# Editing a helical minibinder against a Streptomyces crystallin-like protein

The binder covered a patch of loops and short stretches of strand on a Streptomyces killer toxin-like beta/gamma crystallin domain-containing protein. This surface mixed exposed isoleucines, a phenylalanine and prolines with several charged side chains. The binder was a 71-residue miniprotein with three helices.

Target sequence: MFRKFMTAATTLAAASALVVGLPATQASAAAIQKVACKNRTDFLKITSIDPRTPQTCFANAGSMPVGIIGVSHVSSGNNAGYLVYRRILDKNDHRYYFGKWHNKPVNLAGVFRVVIY

Starting binder: QHMTRAELERKAERLLREILKFLRDFRRRFGPNATDAEVRRIIKSGAVPEREVKRFYKLLDQMRDVMKALA

Here is the predicted structure of the unmutated complex.
């Protein structure tokens, strides 16, 4: 759910007379959220073993909890950050760091947080 | 529902082992080198009994819920 700014298209300060003369919603301040992948390559895309949701895409900076099991691929698009994950028989959290345009196979048993800078 | 963090962690570990057991058993049956894409395709094709697929989905859903509670 990409915060739009719903009316992200309304970027000119004078466009929203019903909004106290403020700039339109500041798109850059939108929180991290899941978005439809729609064949875009600029989102962070995480590929899972789950046949019902094989790919999950994220946009915007921030941190959010997730529950993505059996992660086999990470494509970061125009995003840098890290995933927090766990291995089997390891109680410690681990971080998988990625830079922009990272596109690598991985083997992460369970990812439970996504962080985009 | 009102599980302690320690109970949630133990449940998460148990669920993960069950999920990985399913995948090992799957690969024993359908091919030891099956990729994750092939696993998803074969499950979606109906080649795996519906009861087993439903159990796998239940494990994934329970794991997702436990991970959210731990966050």
């Amino acid at each position: 759910m990409f915060r739009k700014f719903m009316t992200a298209a309304t970027t000119l300060a004078a466009a929203s007379a019903l909004v106290v003369g403020l700039p339109a919603t500041q798109a850059s301040a939108a929180a991290i959220q899941k978005v439809a992948c729609k064949n875009r390559t600029d989102f962070l895309k995480i590929t899972s073993i789950d046949p019902r949701t094989p790919q999950t895409c994220f946009a915007n900076a921030g941190s959010m909890p997730v529950g993505i099991i059996g992660v086999s691929h990470v494509s970061s698009g125009n995003n840098a950050g890290y995933l927090v994950y766990r291995r089997i028989l390891d109680k410690n959290d681990h971080r998988y760091y990625f830079g922009k345009w990272h596109n690598k196979p991985v083997n992460l048993a369970g990812v439970f947080r996504v962080v985009i800078y | 529902q009102h599980m302690t963090r320690a109970e949630l962690e133990r449940k998460a570990e148990r669920l993960l082992r069950e999920i990985l057991k399913f995948l090992r058993d799957f690969r024993r049956r359908f091919g030891p080198n099956a990729t994750d894409a092939e696993v998803r395709r074969i499950i979606k094709s109906g080649a795996v009994p519906e009861r087993e697929v439903k159990r796998f989905y239940k494990l994934l859903d329970q794991m997702r819920d436990v991970m959210k509670a731990l966050a």

All structures and effects on binding here are a prediction model's estimates, and none was measured.

In the starting complex, the binder's helix 2 lay along the target's Ser48 to Pro54 segment and reached its Ser72. Helix 3 ran from the target's Pro51 and Arg52, across Gly67 and Ile69, to Phe112. Helix 1 rested on the target's Ile49, Ile88 and Ala109. Each mutant was made from, and compared with, the best design so far, called the parent. Edits always refer to binder positions.

## 1. L16N + K68R

With L16N + K68R, predicted binding was stronger, and the mutant became the parent. On helix 1, Leu16 had packed against the target's Ile88 and Ala109, while the polar Asn16 kept only Ile88. On helix 3, Lys68 had no steady partner, but Arg68 lay against the target's Phe112. Arginine's flat, charged tip suits an aromatic ring, which may explain the gain, although neither edit was tested alone. Helix 3 also picked up packing on the target's Ile49, Ile69 and Ile88, while binder Arg40 lost a hydrogen bond to the backbone of target Ser48.

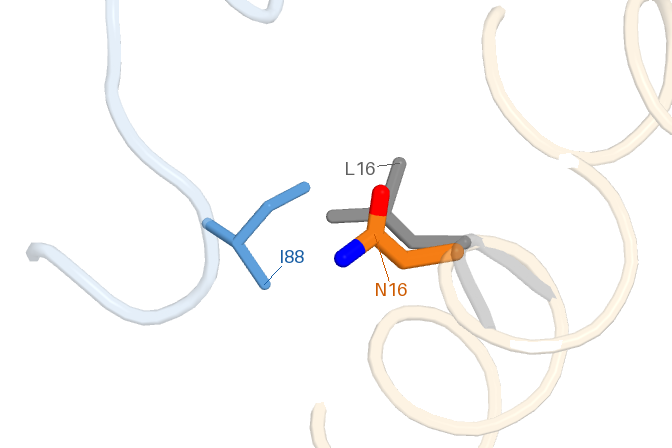
L16N beside target Ile88, with the old binder laid onto the new pose, the old side chain in gray, the new one in orange and the target in blue. Throughout, dashed lines are the polar contacts of just the one model drawn; the discussion ignores those that don't recur across predictions.

## 2. N16L + Y57Q + M67K + R68Q

N16L + Y57Q + M67K + R68Q scored far below the parent, and the model could not place the binder with confidence. Binder Tyr57 had covered the target's Pro51 and Arg52, and Met67 had nestled among its Arg86, Ile88, Ala109, Gly110 and Phe112. Putting lysine in that largely nonpolar spot, near a target arginine, was plausibly costly. The mutant also gave up the Tyr57 ring and both earlier edits, so the cause remained uncertain.

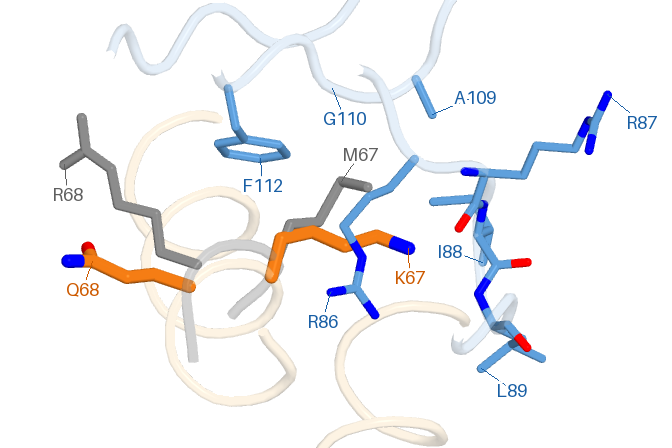
M67K and R68Q laid onto the parent's pose, near target Arg86, Ile88, Ala109 and Phe112.

## 3. R40N

R40N was predicted to be severely damaging. Arg40, on the binder's helix 2, had stretched across the target's Pro51 and Pro54. Asparagine is much shorter, and no reliable complex emerged with it. In this parent, the long side chain may have been needed to hold helix 2 against the proline loop.

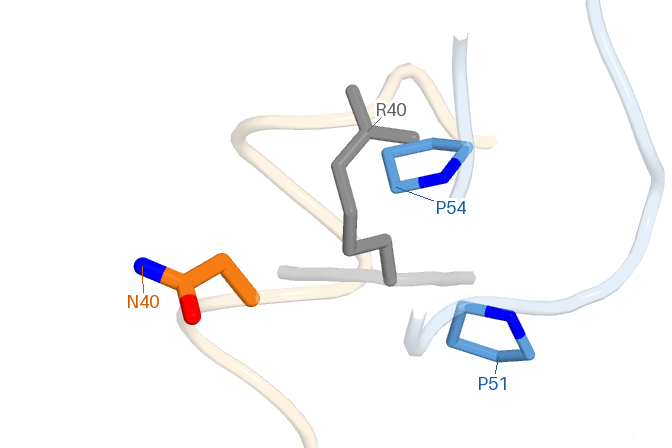
R40N laid onto the parent's pose, with target Pro51 and Pro54.

## 4. L60F + R64F

Predicted binding was much weaker with L60F + R64F, and the binder's position became uncertain. On helix 3, Leu60 had touched the target's Ile49, Asp50 and Ile69. Arg64 had rested on its Gly67 and Ile69, though close to the like charge of target Arg52. Phenylalanine removed that charge, but two rigid rings a helical turn apart may have been too bulky for this face.

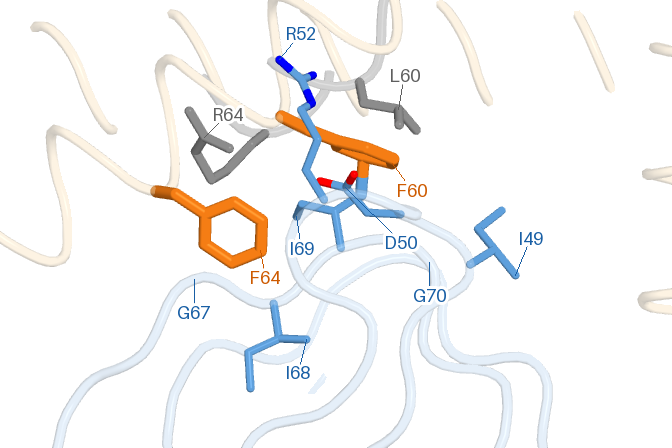
L60F and R64F near target Ile49, Asp50, Arg52, Gly67 and Ile69.

## 5. E9R + I19V + L23A + I43T

E9R + I19V + L23A + I43T was predicted to impair binding heavily. All four binder positions had only grazed the target. Position 9 traded a faint contact with target Lys91 for one with Leu89, Val19 still brushed target Ile49, Ala23 packed against it, and Thr43 lost touch with target Pro51. Elsewhere, binder Asp36 lost its hydrogen bond to target Ser72, and Arg40 left both prolines. Shrinking three hydrophobic side chains may have loosened the bundle that positioned helix 2.

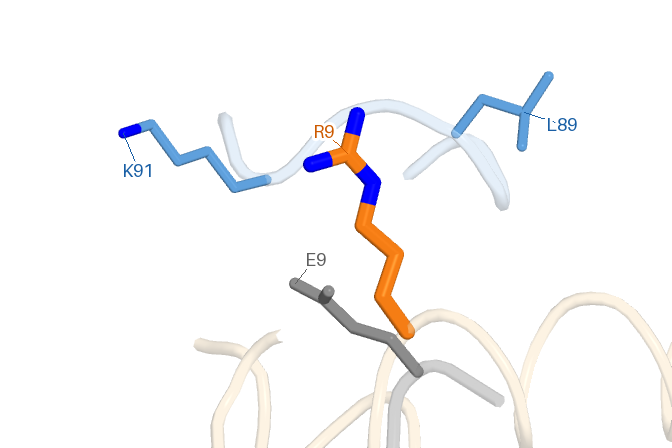
E9R with target Leu89 and Lys91.

## 6. R40V + L60M + R64S + M67V

R40V + L60M + R64S + M67V was predicted to destabilize the complex greatly, leaving no dependable binding mode. The edits shortened the binder's side chains over the target's prolines (position 40), Gly67 and Ile69 (position 64), and the patch around Phe112 (position 67). They also replaced the leucine on target Ile49. Valine and serine favor helices less than the residues they displaced, so both packing and helix stability could have suffered.

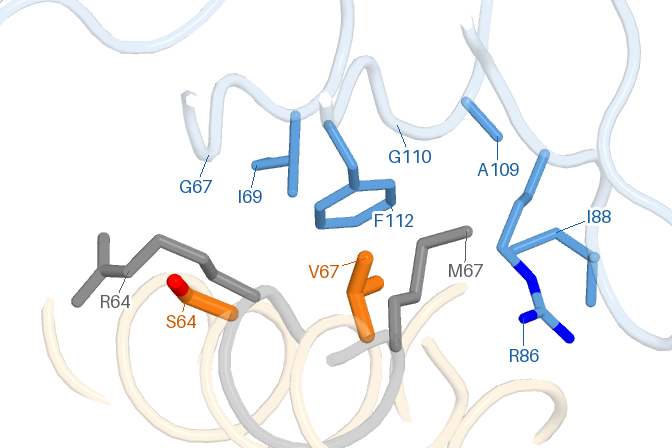
M67V and R64S laid onto the parent's pose, near target Gly67, Ile69, Ile88 and Phe112.

## 7. N16Q

The single edit N16Q scored far below the parent. Asn16 had packed on the target's Ile88, whereas Gln16, longer by one methylene, only brushed its Arg86. The binder shifted, its Met63 and Met67 came off Ile88, and its Arg64 left target Gly67. Leucine and asparagine both branch closer to the backbone than glutamine does, so shape may have mattered more than polarity here.

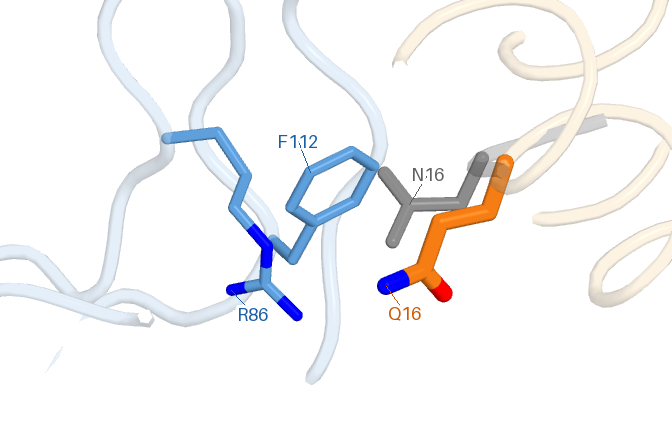
N16Q with target Arg86 and Phe112, the old binder laid onto the new pose.

## 8. D61W

D61W was predicted to be highly damaging, and the model no longer settled on a pose. Asp61, on the binder's helix 3, had formed a salt bridge with the target's Arg52 while sitting near the like-charged target Asp50. Tryptophan removed both interactions and added a large ring. The lost bridge, the added bulk or both presumably outweighed any relief from repulsion.

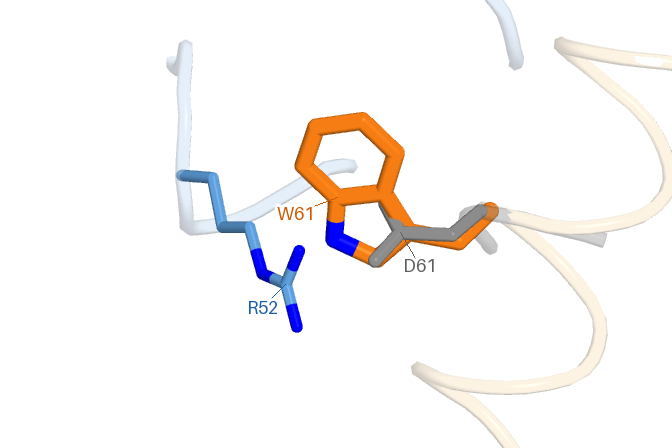
D61W beside target Arg52.

## 9. E13A + L23M + D36H + R40Y

For E13A + L23M + D36H + R40Y, predicted binding was far weaker. His36 kept the hydrogen bond to the target's Ser72 and widened its packing from Ile49 to Thr47 and Ser48. However, Ala13 only skimmed the target's Leu89, on which Glu13 had packed, and Met23 lost a faint contact with Ile49. Tyr40 held target Pro51 without Pro54, and binder Met67 slipped off target Ile88. These scattered losses may have outweighed the extra contact at position 36.

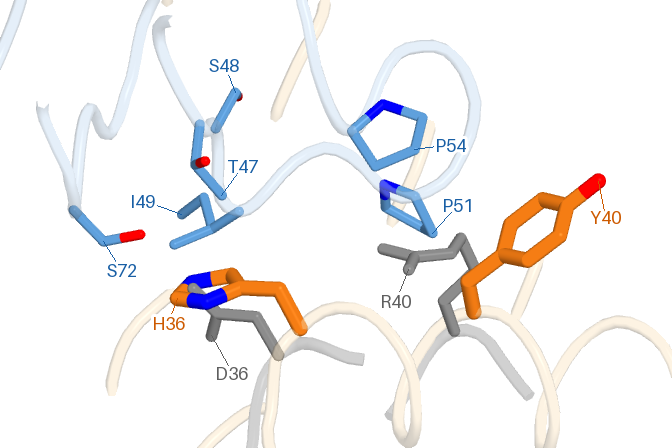
D36H and R40Y with target Thr47, Ser48, Ile49, Pro51, Pro54 and Ser72.

## 10. M63L

M63L was predicted to improve binding and was carried forward. Met63, on helix 3, had packed on the target's Ile88, and Leu63 reached both Ile88 and Ile69. A branched, less flexible side chain probably fitted better between the two isoleucines. With only one edit made, the gain could be assigned to this position.

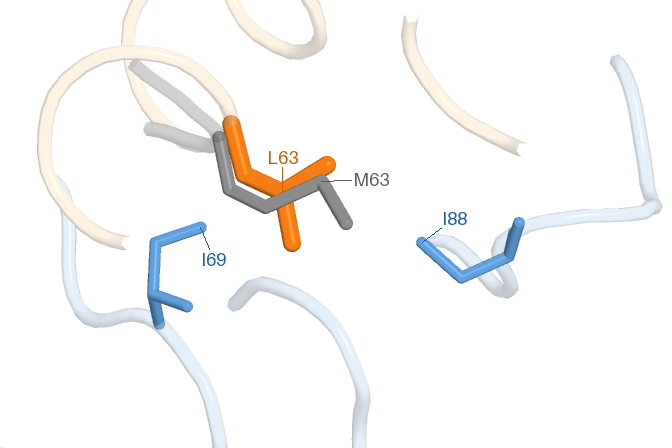
M63L with target Ile69 and Ile88.

## 11. E13L + M67L

E13L + M67L scored far below the new parent and gave no trustworthy pose. Binder Glu13 had lain on the target's Leu89, and Met67 on the patch from Arg86 to Phe112. Leucine kept position 67 hydrophobic, but it may have lacked the reach and flexibility of methionine's unbranched chain. E13L could also have contributed.

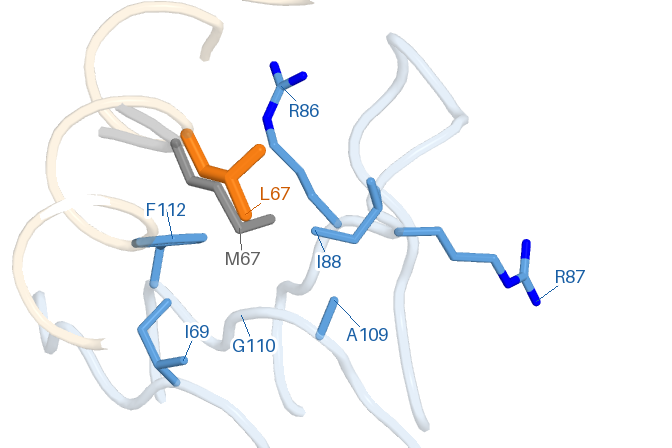
M67L laid onto the parent's pose, near target Arg86, Ile88, Ala109, Gly110 and Phe112.

## 12. I43V + F56Y

I43V + F56Y was predicted to impair binding severely, with no convincing placement of the binder. Ile43 on helix 2 had grazed the target's Pro51, and Phe56 on helix 3 had packed against it. The edits only removed a methyl group and added a hydroxyl, and the old contacts did not explain so large a drop.

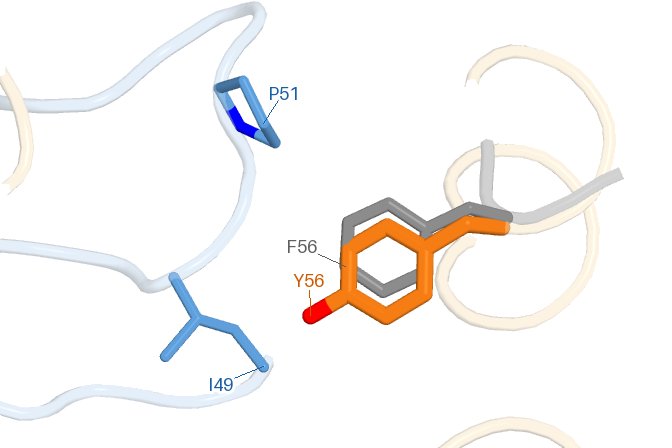
F56Y laid onto the parent's pose, with target Ile49 and Pro51.

## 13. R64Y

Predicted binding was weaker with R64Y, though the drop was smaller than in the earlier losses. Tyr64 packed on the target's Gly67 and Ile69, just as Arg64 had, so the contacts offered no clear reason. Arginine's flexibility or charge may have suited this spot better than a ring.

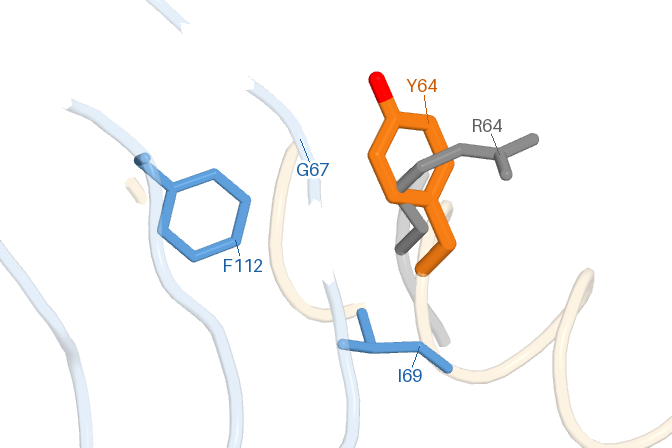
R64Y with target Gly67, Ile69 and Phe112.

## 14. L23M + L60M + D61N + A71L

L23M + L60M + D61N + A71L was predicted to destabilize the complex sharply, and its pose could not be trusted. Binder Leu23 and Ala71 had only light contact with the target's Ile49 and Arg86, respectively. Leu60 had packed on target Ile49 and Asp50, and Asp61 had paired with target Arg52. Neutral asparagine cannot form that salt bridge, making D61N a plausible but unconfirmed cause.

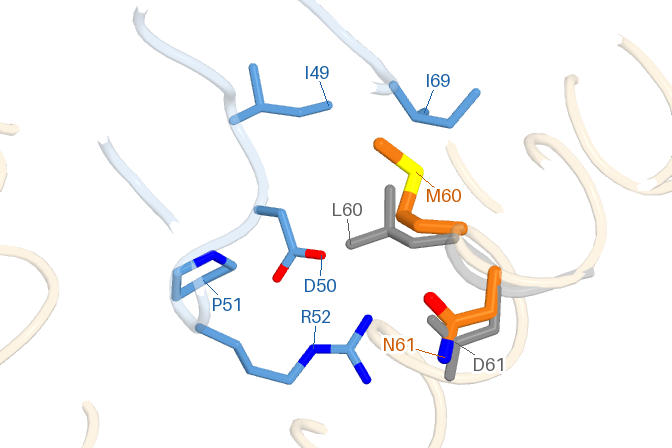
L60M and D61N laid onto the parent's pose, near target Ile49, Asp50, Arg52 and Ile69.

## 15. E13R + D36E

E13R + D36E scored far below the parent. The binder adopted a different pose, in which neither new side chain had a steady partner. Glu13's contact with target Leu89 was gone, as were Asp36's packing on target Ile49 and its hydrogen bond to Ser72. Glutamate may have carried the carboxylate too far out for that bond, though the two edits could not be separated.

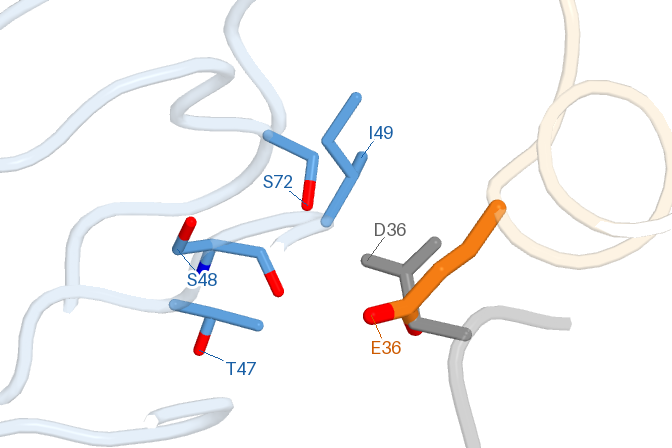
D36E with target Thr47, Ser48, Ile49 and Ser72.

## 16. R40N

R40N, now made in the parent carrying Leu63, was again predicted to be very damaging. Arg40 had still spanned the target's Pro51 and Pro54, and without it the model found no secure pose. Better packing on helix 3 apparently did not compensate.

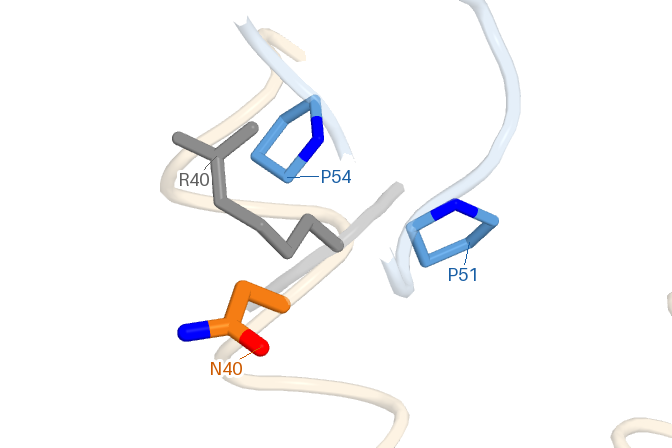
R40N beside target Pro51 and Pro54, laid onto the parent's pose.

## 17. F26V + D36Y + R40N + F56Y

F26V + D36Y + R40N + F56Y was predicted to be advantageous, and this mutant became the parent. Tyr36 packed on the target's Ile49 and Ser72, giving up Asp36's hydrogen bond. Asn40 lost target Pro54 but kept Pro51 and hydrogen-bonded to the backbone of target Ser48. Tyr56 stayed on Pro51 and added a hydrogen bond to the backbone of target Ile49. Binder Ile43 and Lys44 also settled onto Pro51, while position 26 had no steady target contact before or after.

R40N had scored far lower alone, as had F56Y with I43V, so their value seemed to depend on their neighbors. Together, the four edits may have let helix 2 sit where both polar groups could reach the target's backbone.

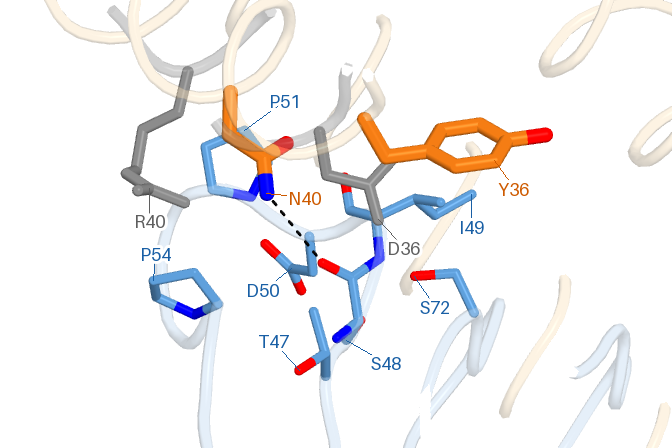
R40N and D36Y with target Ser48, Ile49, Pro51, Pro54 and Ser72.

## 18. R5L + E13R

R5L + E13R was predicted to be tolerated, scoring about level with the parent, which was retained. Leu5 removed a positive charge near the target's Arg86 but only brushed its Lys91. Arg13 packed on target Leu89 as Glu13 had, and binder Met67 lost target Ile88. Either charge could evidently sit at position 13 in this setting, which hinted that D36E had been the larger problem in mutant 15.

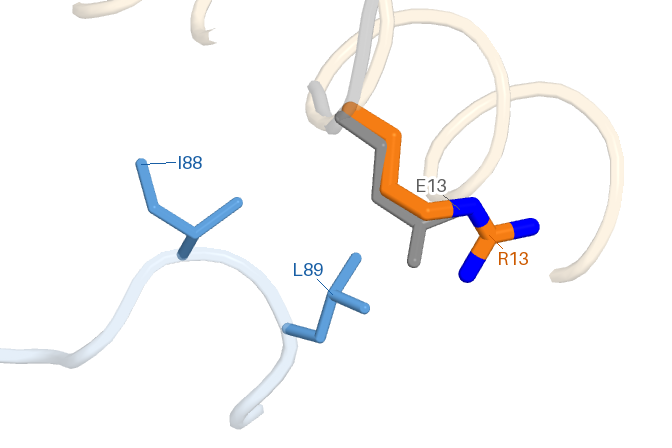
E13R with target Ile88 and Leu89.

## The resulting design

Mutant 17 was the best overall, carrying L16N + F26V + D36Y + R40N + F56Y + M63L + K68R. It scored far above the starting binder, and its predicted interface was confident.

Final binder: QHMTRAELERKAERLNREILKFLRDVRRRFGPNATYAEVNRIIKSGAVPEREVKRYYKLLDQLRDVMRALA

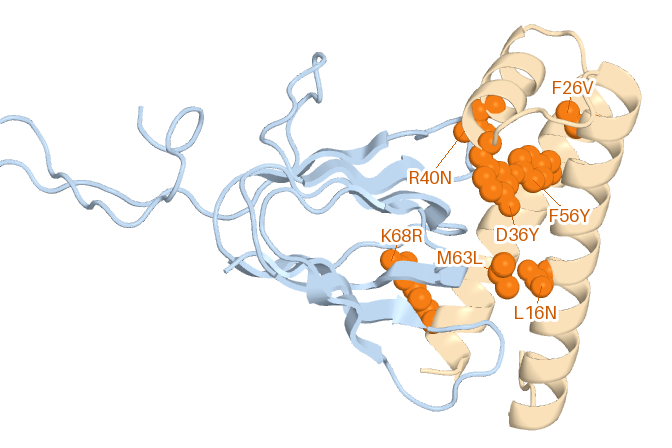
The final complex, with the target in pale blue, the binder in pale orange and side chains that differ from the start as orange spheres.

## What this target wants from a binder

The predictions favored a well-fitted nonpolar face on the binder's helix 3. Leu60 covered the target's Ile49, Leu63 bridged its Ile69 and Ile88, and Met67 reached the patch around Ala109 and Phe112. Charged binder residues flanked this face: Asp61 paired with target Arg52, Arg64 lay on target Gly67 and Ile69, and Arg68 rested on target Phe112. On helix 1, the compact Asn16 suited target Ile88.

Around the target's Ser48 to Pro51 segment, the predictions favored packing combined with hydrogen bonds to its backbone. Binder Tyr36, Ile43, Lys44 and Tyr57 supplied packing, and Asn40 and Tyr56 supplied the bonds. The edits at 36, 40 and 56 were favored only as a set, together with F26V.

The clearest things to avoid were glutamine at binder position 16, tryptophan at 61, tyrosine at 64 and asparagine at 40 without its companion edits. Every mutant that replaced Leu60 or Met67 also scored far lower, though always alongside other edits, so the predictions favored keeping both.